Scientist: The target is a gamma-glutamylcyclotransferase from Rhizobiaceae, with this sequence: MDLTQMMERCPGATLVGFGYLPDHVLCFPRRSKNRGCGVSSVEPKIGHDTWGIVWKLSEADLAALDKSEGYRRDRDPTANAYNRITVTINLNGRQLETETYVASPQEGSHLPNSAYLKHLRDGASHHGLPEAYQSFLAALPDDQSTL

The starting design is an 85-residue minibinder: MFDEEFYRALYEAIRRRRYLRRRRSGGRLYFIVRMEADGGRYLVAFPVPLDDDDDDDLSDEEEERALLEAVERFRSSDDRERFII

Computed backbone of the complex, before any changes:
């Protein structure tokens, strides 16, 4: 979720910094009909880190975000577009228990659009994220790639 | 949870006016603070609950007060709020 979208959905959210989720890799297991492209998630993968923006949210903002992500706690997780899970991330050397959304997978190949990848790449460069992560992002195919 | 060094660095940055005022889509005002604490670099963006018309007329003292109030709300909201990535 980009910065603007978070601020619109969660007007009381405080941005706290950039952190990473250890032993997870960025993936695109699902498609958004509204965007016509793959949407981001993470999946377990030892030795990989996935970087993101860390936010602090009220309970009201979190509830609104759950609704936006299609997460309901009172039903089978396979019925949700995204499921919210608790993970431990690293923020500037500190371990922090956080929430994150993991997409329910859909069959087929799903790729992000070029605008989304540009935002990720530009953000990683601007904020000086590790060279290995920037190289990983640079190698990702977009939905205009020929496979 | 953040420690005393984090908050000390945050208050010092604010006292020295080391923050930026930014308006985002939808007209909401944010204060952005960059600082270092515990060997790490932080970028913290606080939403400020001010009317759009009011923020154009703020004095430096009113801006600092609004930002300090936002920090106190952030600091006091520990167990009832969640971190998300």
């Amino acid at each position: 979720m980009d910065l603007t979208q978070m601020m619109e959905r969660c007007p009381g959210a405080t941005l706290v910094g950039f952190g990473y989720l250890p032993d997870h890799v960025l993936c695109f297991p699902r498609r958004s009909k509204n965007r016509g492209c793959g949407v981001s998630s993470v999946e377990p993968k030892i030795g990989h880190d996935t970087w993101g923006i860390v936010w602090k949210l009220s309970e009201a903002d979190l509830a609104a975000l759950d609704k936006s992500e299609g997460y309901r706690r009172d039903r089978d997780p396979t019925a949700n577009a995204y499921n919210r899970i608790t993970v431990t991330i690293n923020l500037n050397g500190r371990q922090l228990e956080t929430e994150t959304y993991v997409a329910s997978p859909q069959e087929g190949s799903h790729l992000p659009n070029s605008a989304y990848l540009k935002h990720l790449r530009d953000g990683a460069s601007h904020h000086g994220l590790p060279e290995a992560y920037q190289s990983f992002l640079a190698a990702l195919p977009d939905d205009q790639s020929t496979l | 949870m953040f420690d005393e060094e984090f908050y000390r660095a945050l208050y010092e940055a604010i006292r020295r006016r080391r923050y930026l005022r930014r308006r985002r889509s939808g007209g909401r005002l944010y204060f952005i603070v960059r600082m270092e604490a515990d060997g790490g670099r932080y970028l913290v963006a606080f939403p400020v609950p001010l009317d759009d018309d009011d923020d154009d007329d703020l004095s430096d003292e009113e801006e600092e007060r609004a930002l300090l109030e936002a920090v106190e709300r952030f600091r006091s909201s520990d167990d009832r709020e969640r971190f998300i990535i």

Where do they meet?

Colleague: Mostly along the target's strands. The binder's third strand pairs with target Leu15 and Gly17, and its fourth runs along target Trp55, Leu57 and Glu99. Binder Phe74 rests on target Thr14, Val16 and Lys56. All structures and outcomes here are computed predictions, untested by experiment.

Scientist: Take the starting design as the reference. What happens on mutating arginine 82 to leucine, in the binder's fourth strand?

Colleague: It comes out ahead in the prediction and becomes the reference. Arg82 made a backbone hydrogen bond with target Leu57 and touched Leu62 and Glu99. Leu82 bonds to Trp55 instead and adds side-chain contact with Leu57 and Tyr101. The strand appears to slide by two residues, settling leucine into a largely hydrophobic patch, which may outweigh binder Asp78's lost salt bridge to target Lys56.

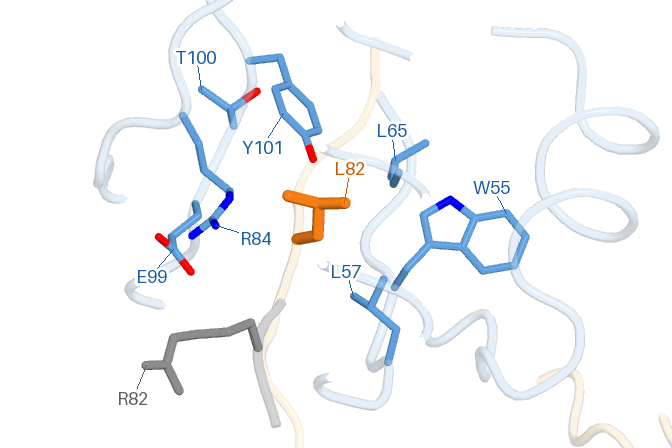
Arginine 82 to leucine near target Trp55, Leu57 and Tyr101, with the old binder laid onto the new pose, the old side chain gray, the new orange and target residues blue. Dashes in these pictures mark polar contacts in a single prediction; the discussion ignores those that don't recur across predictions.

Scientist: And arginine 80 to glutamine, in the loop before that strand?

Colleague: The prediction is about level, so the reference stays. Gln80 keeps the backbone bond to target Leu57 and the contact with Leu62. Arginine's salt bridge to target Glu99 goes, but so does its unfavorable closeness to the positive Arg84, and those effects may cancel.

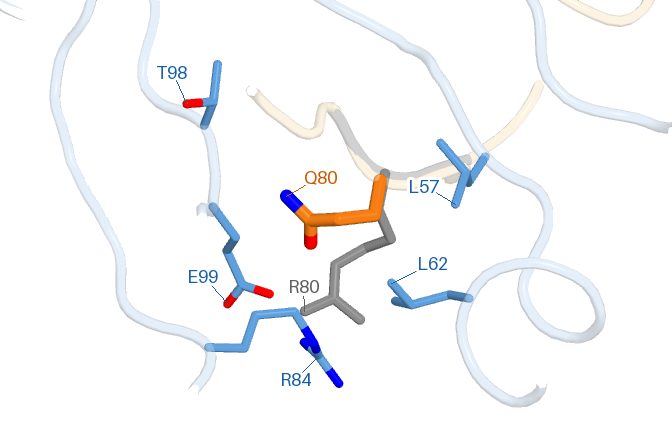
Arginine 80 to glutamine beside target Leu57, Arg84 and Glu99.

Scientist: What about phenylalanine 83 to tyrosine, in the fourth strand?

Colleague: That candidate falls far behind in the prediction. Phe83 occupies a pocket lined by target Gly19, Leu21, Trp51, Gly52 and Ile89. Tyrosine loses Gly19 while hydrogen bonding to the backbone of Leu21, Thr50 and Gly52. Those bonds probably don't repay the cost of crowding the pocket and burying a hydroxyl.

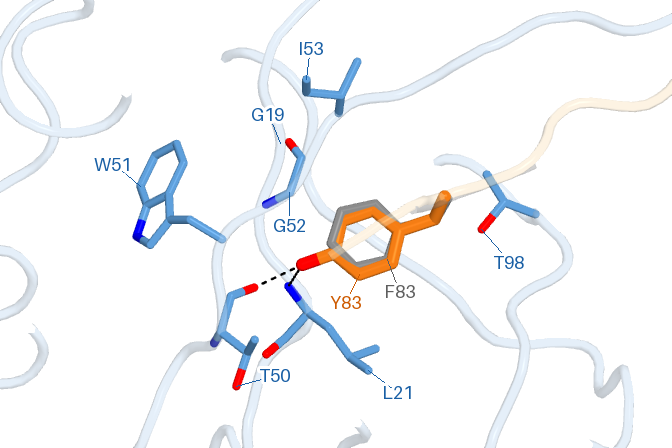
Phenylalanine 83 to tyrosine among target Gly19, Leu21, Thr50 and Gly52.

Scientist: Suppose we combine tyrosine 42 to tryptophan, in the third strand, with leucine 82 to tyrosine?

Colleague: The pair comes out ahead, and both mutations enter the reference. Trp42 lies against target Leu91 and Asn92, as tyrosine did. Tyr82 retains leucine's contacts except Tyr101, and binder Glu81 now reaches target Val54 and Leu96. Larger rings may cover these surfaces better, but neither mutation can be credited alone.

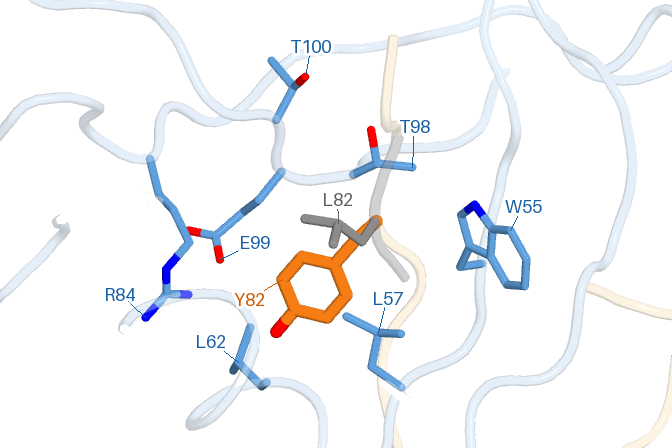
Leucine 82 to tyrosine beside target Trp55, Leu57, Leu62 and Glu99.

Scientist: How does isoleucine 84 to serine fare, further along the fourth strand?

Colleague: It lands behind the reference in the prediction. Ile84 sits against the rings of target Trp55 and Tyr101. Serine keeps the backbone pairing with Ile53 and hydrogen bonds to Trp55, but gives up that nonpolar cover, which seems the better fit here.

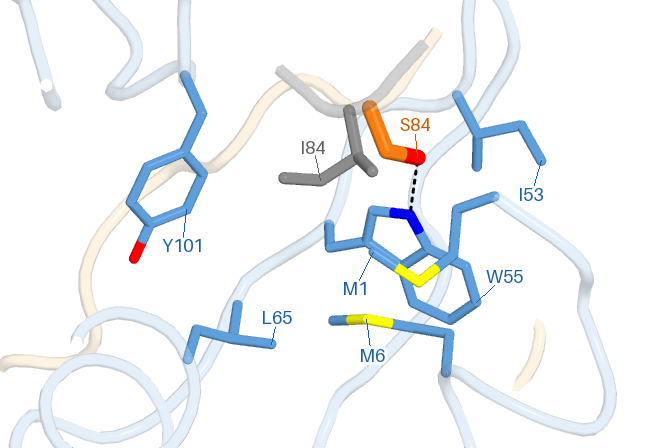
Isoleucine 84 to serine near target Ile53, Trp55 and Tyr101.

Scientist: And alanine 45 to isoleucine, in the third strand, together with phenylalanine 83 to leucine?

Colleague: The prediction puts this candidate ahead, so both are carried forward. Ala45 offered only a backbone bond to target Leu15, while isoleucine adds hydrophobic contact with Leu15 and Met7. Leu83 touches less of its pocket than phenylalanine did, but keeps target Gly52, Ile89 and the backbone bonds to Glu99 and Thr100. The gain could come from new surface at 45, an easier fit at 83, or both.

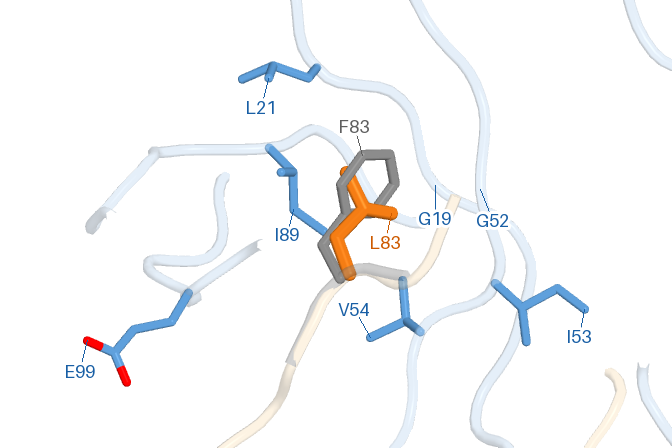
Phenylalanine 83 to leucine near target Gly52, Ile89 and Glu99.

Scientist: What of methionine 1 to phenylalanine, at the binder's tip, with tyrosine 30 to isoleucine in its second strand?

Colleague: They come out roughly even with the reference, which stands. Methionine touched only target Leu96, whereas Phe1 also reaches Leu91, Arg94 and Gln95. Binder Asp38 loses contact with Arg94, however, and Ile30 meets target Met7 just as tyrosine did. Extra contacts bring no net gain here.

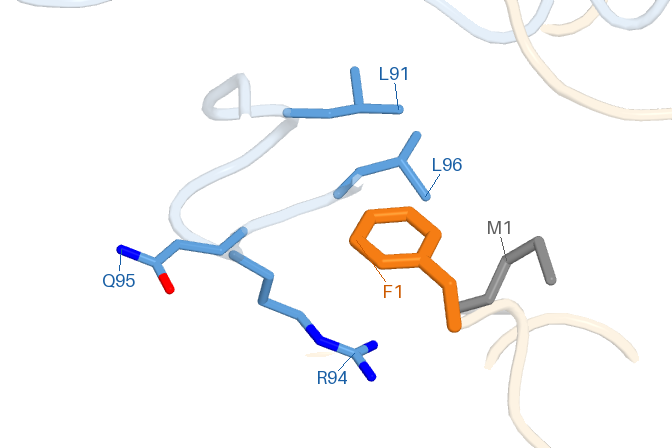
Methionine 1 to phenylalanine beside target Leu91, Arg94, Gln95 and Leu96.

Scientist: What does leucine 43 to glutamate do in the third strand?

Colleague: The prediction hardly moves, and leucine stays. It rests on target Leu15, while glutamate only grazes Leu15, Val16, Gly17 and His127. Tolerating a charge suggests this position is partly exposed and contributes little.

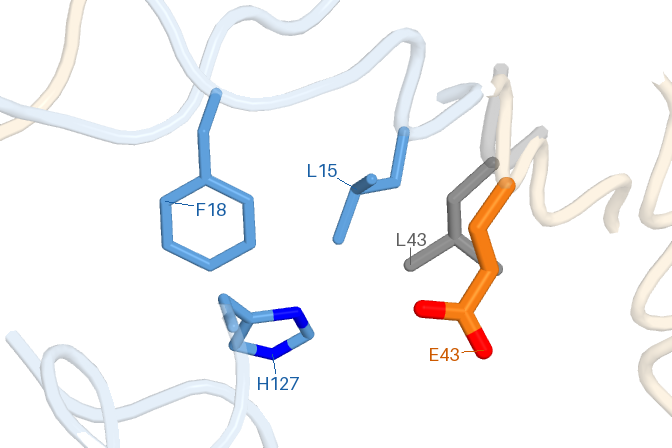
Leucine 43 to glutamate near target Leu15, Phe18 and His127.

Scientist: And aspartate 78 to proline, in the loop leading to the fourth strand?

Colleague: This one comes out behind. Neither residue has a lasting contact with the target, so the contacts don't explain it. Proline restricts the backbone and might hinder the loop from positioning the strand.

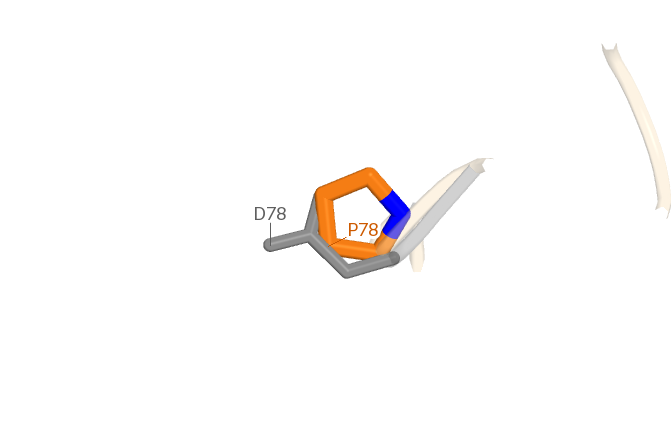
Aspartate 78 to proline, with no target residue close enough to draw.

Scientist: How about tyrosine 82 to isoleucine?

Colleague: It trails the reference in the prediction. Isoleucine keeps the backbone bond to target Trp55 and gains side-chain contact with Trp55 and Tyr101, but loses Leu62. Binder Ile45 also parts from target Met7. Tyrosine's longer reach may suit this patch better than a short, branched side chain.

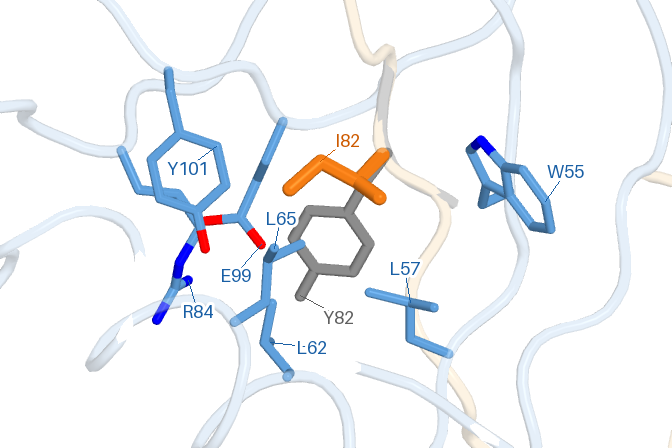
Tyrosine 82 to isoleucine among target Trp55, Leu57, Leu62 and Tyr101.

Scientist: Consider glutamate 36 to threonine, in the second strand, with serine 77 to methionine, in the loop before the fourth.

Colleague: Together they come out behind. Position 36 has no steady target contact either way. Ser77 made a backbone hydrogen bond to target Lys56, which Met77 trades for contact with Lys56, Leu57 and Ser58. Binder Asp79 loses Leu57 but gains a salt bridge to Lys56, and Asp78 nears the like-charged target Glu59. A rearranged loop may be the cost, though position 36 could contribute.

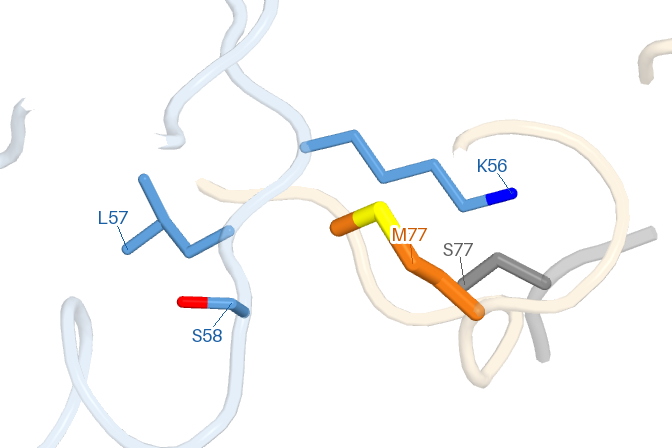
Serine 77 to methionine beside target Lys56, Leu57 and Ser58.

Scientist: What if methionine 1 to phenylalanine is paired with isoleucine 84 to serine?

Colleague: The prediction is about a tie, leaving the reference unchanged. Phe1 again spreads over target Leu91, Arg94, Gln95 and Leu96. Ser84 gives up nonpolar contact with target Met6, Trp55 and Tyr101 for a hydrogen bond to Trp55. Phenylalanine may offset that loss, but the reference has changed since serine was tried alone, so this is uncertain.

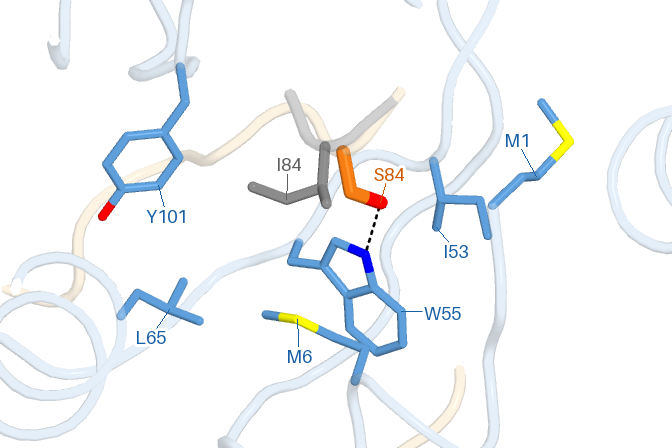
Isoleucine 84 to serine near target Met6, Trp55 and Tyr101.

Scientist: And phenylalanine 74 to tryptophan, in the binder's second helix?

Colleague: It comes out far behind in the prediction. Both rings touch target Thr14, Val16 and Lys56, but with tryptophan the backbone bonds from binder positions 74 and 77 to Lys56 disappear, and binder Pro47 leaves target Ala13. The bigger ring plausibly wedges the surfaces apart.

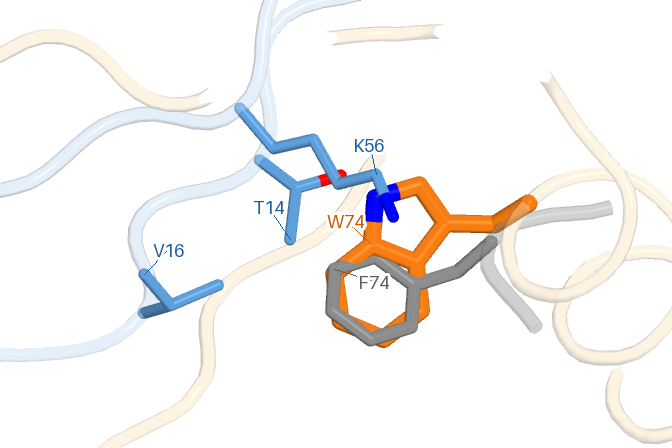
Phenylalanine 74 to tryptophan against target Thr14, Val16 and Lys56.

Scientist: What about tryptophan 42 to phenylalanine with leucine 83 to lysine?

Colleague: The prediction leaves that candidate far behind, with no reliable placement on the target. Trp42 had covered target Leu91 and Asn92, and Leu83 had met Gly52 and Ile89, but there are no trustworthy new contacts to compare. A charge facing that hydrophobic pocket is the likelier cause, though it isn't tested alone.

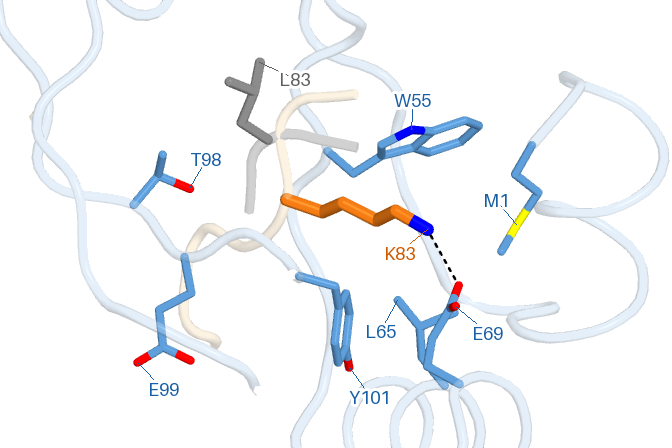
Leucine 83 to lysine, drawn with target Trp55, Glu69, Glu99 and Tyr101.

Scientist: And isoleucine 45 to serine alongside arginine 80 to tyrosine?

Colleague: These also fall far behind. Ser45 still holds target Leu15 but no longer reaches Met7. Tyr80 leans on target Lys56 and loses arginine's backbone bond to Leu57, while binder Asp79 moves close to the negative target Glu59. Less hydrophobic cover and a displaced loop could each be responsible.

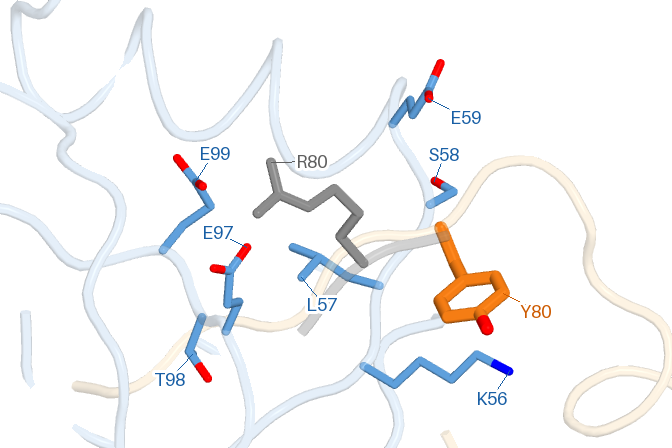
Arginine 80 to tyrosine near target Lys56, Leu57 and Glu59.

Scientist: How do isoleucine 45 to alanine and tyrosine 82 to arginine fare together?

Colleague: Far behind the reference, in the prediction. Ala45 keeps only its backbone bond to target Leu15. Arg82 gains a salt bridge to target Glu99, but its backbone partner switches from Trp55 to Leu57, and binder Leu83 loses target Gly52. The strand seems to slip back toward its starting alignment, although both mutations may share the blame.

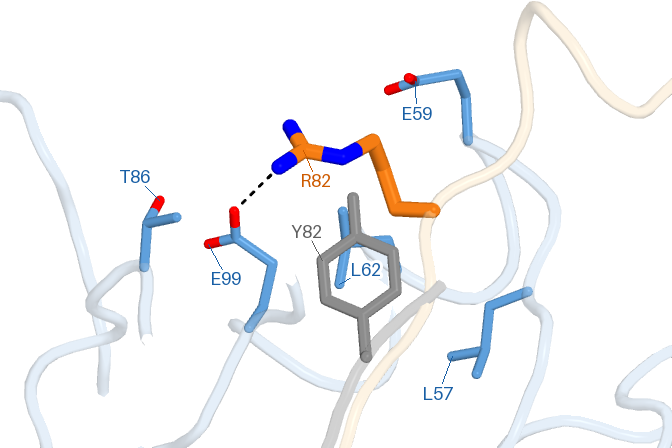
Tyrosine 82 to arginine near target Leu57, Leu62 and Glu99, with the old binder laid onto the new pose.

Scientist: What about arginine 24 to lysine, in the first strand, with leucine 43 to methionine?

Colleague: They come out about level, and neither is kept. Arg24 hydrogen bonds to target Thr4 and touches Met7, whereas lysine merely brushes Thr4. Met43 exchanges target Leu15 for Phe18 and His127. Either both positions are forgiving or the changes balance.

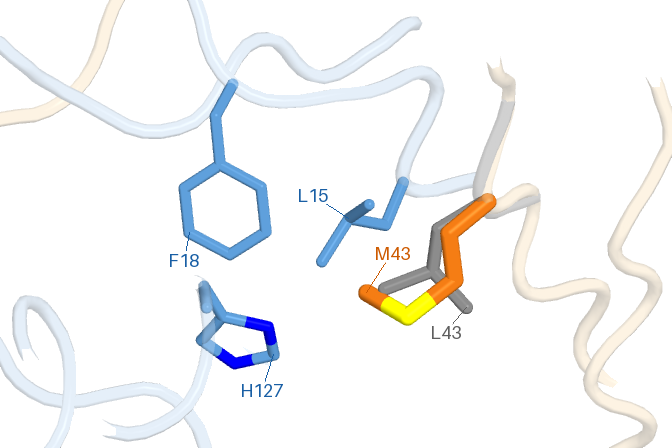
Leucine 43 to methionine near target Leu15, Phe18 and His127.

Scientist: Which design is best overall?

Colleague: The one carrying Trp42, Ile45, Tyr82 and Leu83, which comes out far ahead of the start, with a confidently predicted interface: MFDEEFYRALYEAIRRRRYLRRRRSGGRLYFIVRMEADGGRWLVIFPVPLDDDDDDDLSDEEEERALLEAVERFRSSDDREYLII

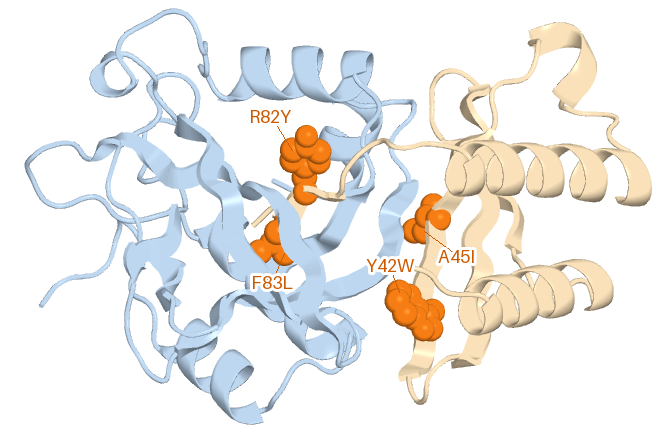
The final complex, with the target pale blue, the binder pale orange and side chains that differ from the start as orange spheres.

Scientist: So what does this target want from a binder?

Colleague: The predictions favor backbone pairing supported by well-fitted hydrophobic side chains. In the binder's fourth strand, that means tyrosine at 82 over target Leu57 and Leu62, a nonpolar residue such as leucine at 83 by Gly52 and Ile89, and probably isoleucine at 84 against Trp55 and Tyr101. Phenylalanine suits 74, beside target Thr14, Val16 and Lys56. Isoleucine at 45, by target Met7 and Leu15, and tryptophan at 42, by Leu91 and Asn92, also look favorable, though they only ever change alongside other mutations. Position 43 appears tolerant.

The predictions disfavor arginine at 82, tyrosine and probably lysine at 83, tryptophan at 74 and proline at 78. Small residues at 45 and bulky replacements at 77 or 80 deserve caution. Here an added hydrogen bond or salt bridge seems to count for less than keeping the strands aligned and the nonpolar surfaces covered.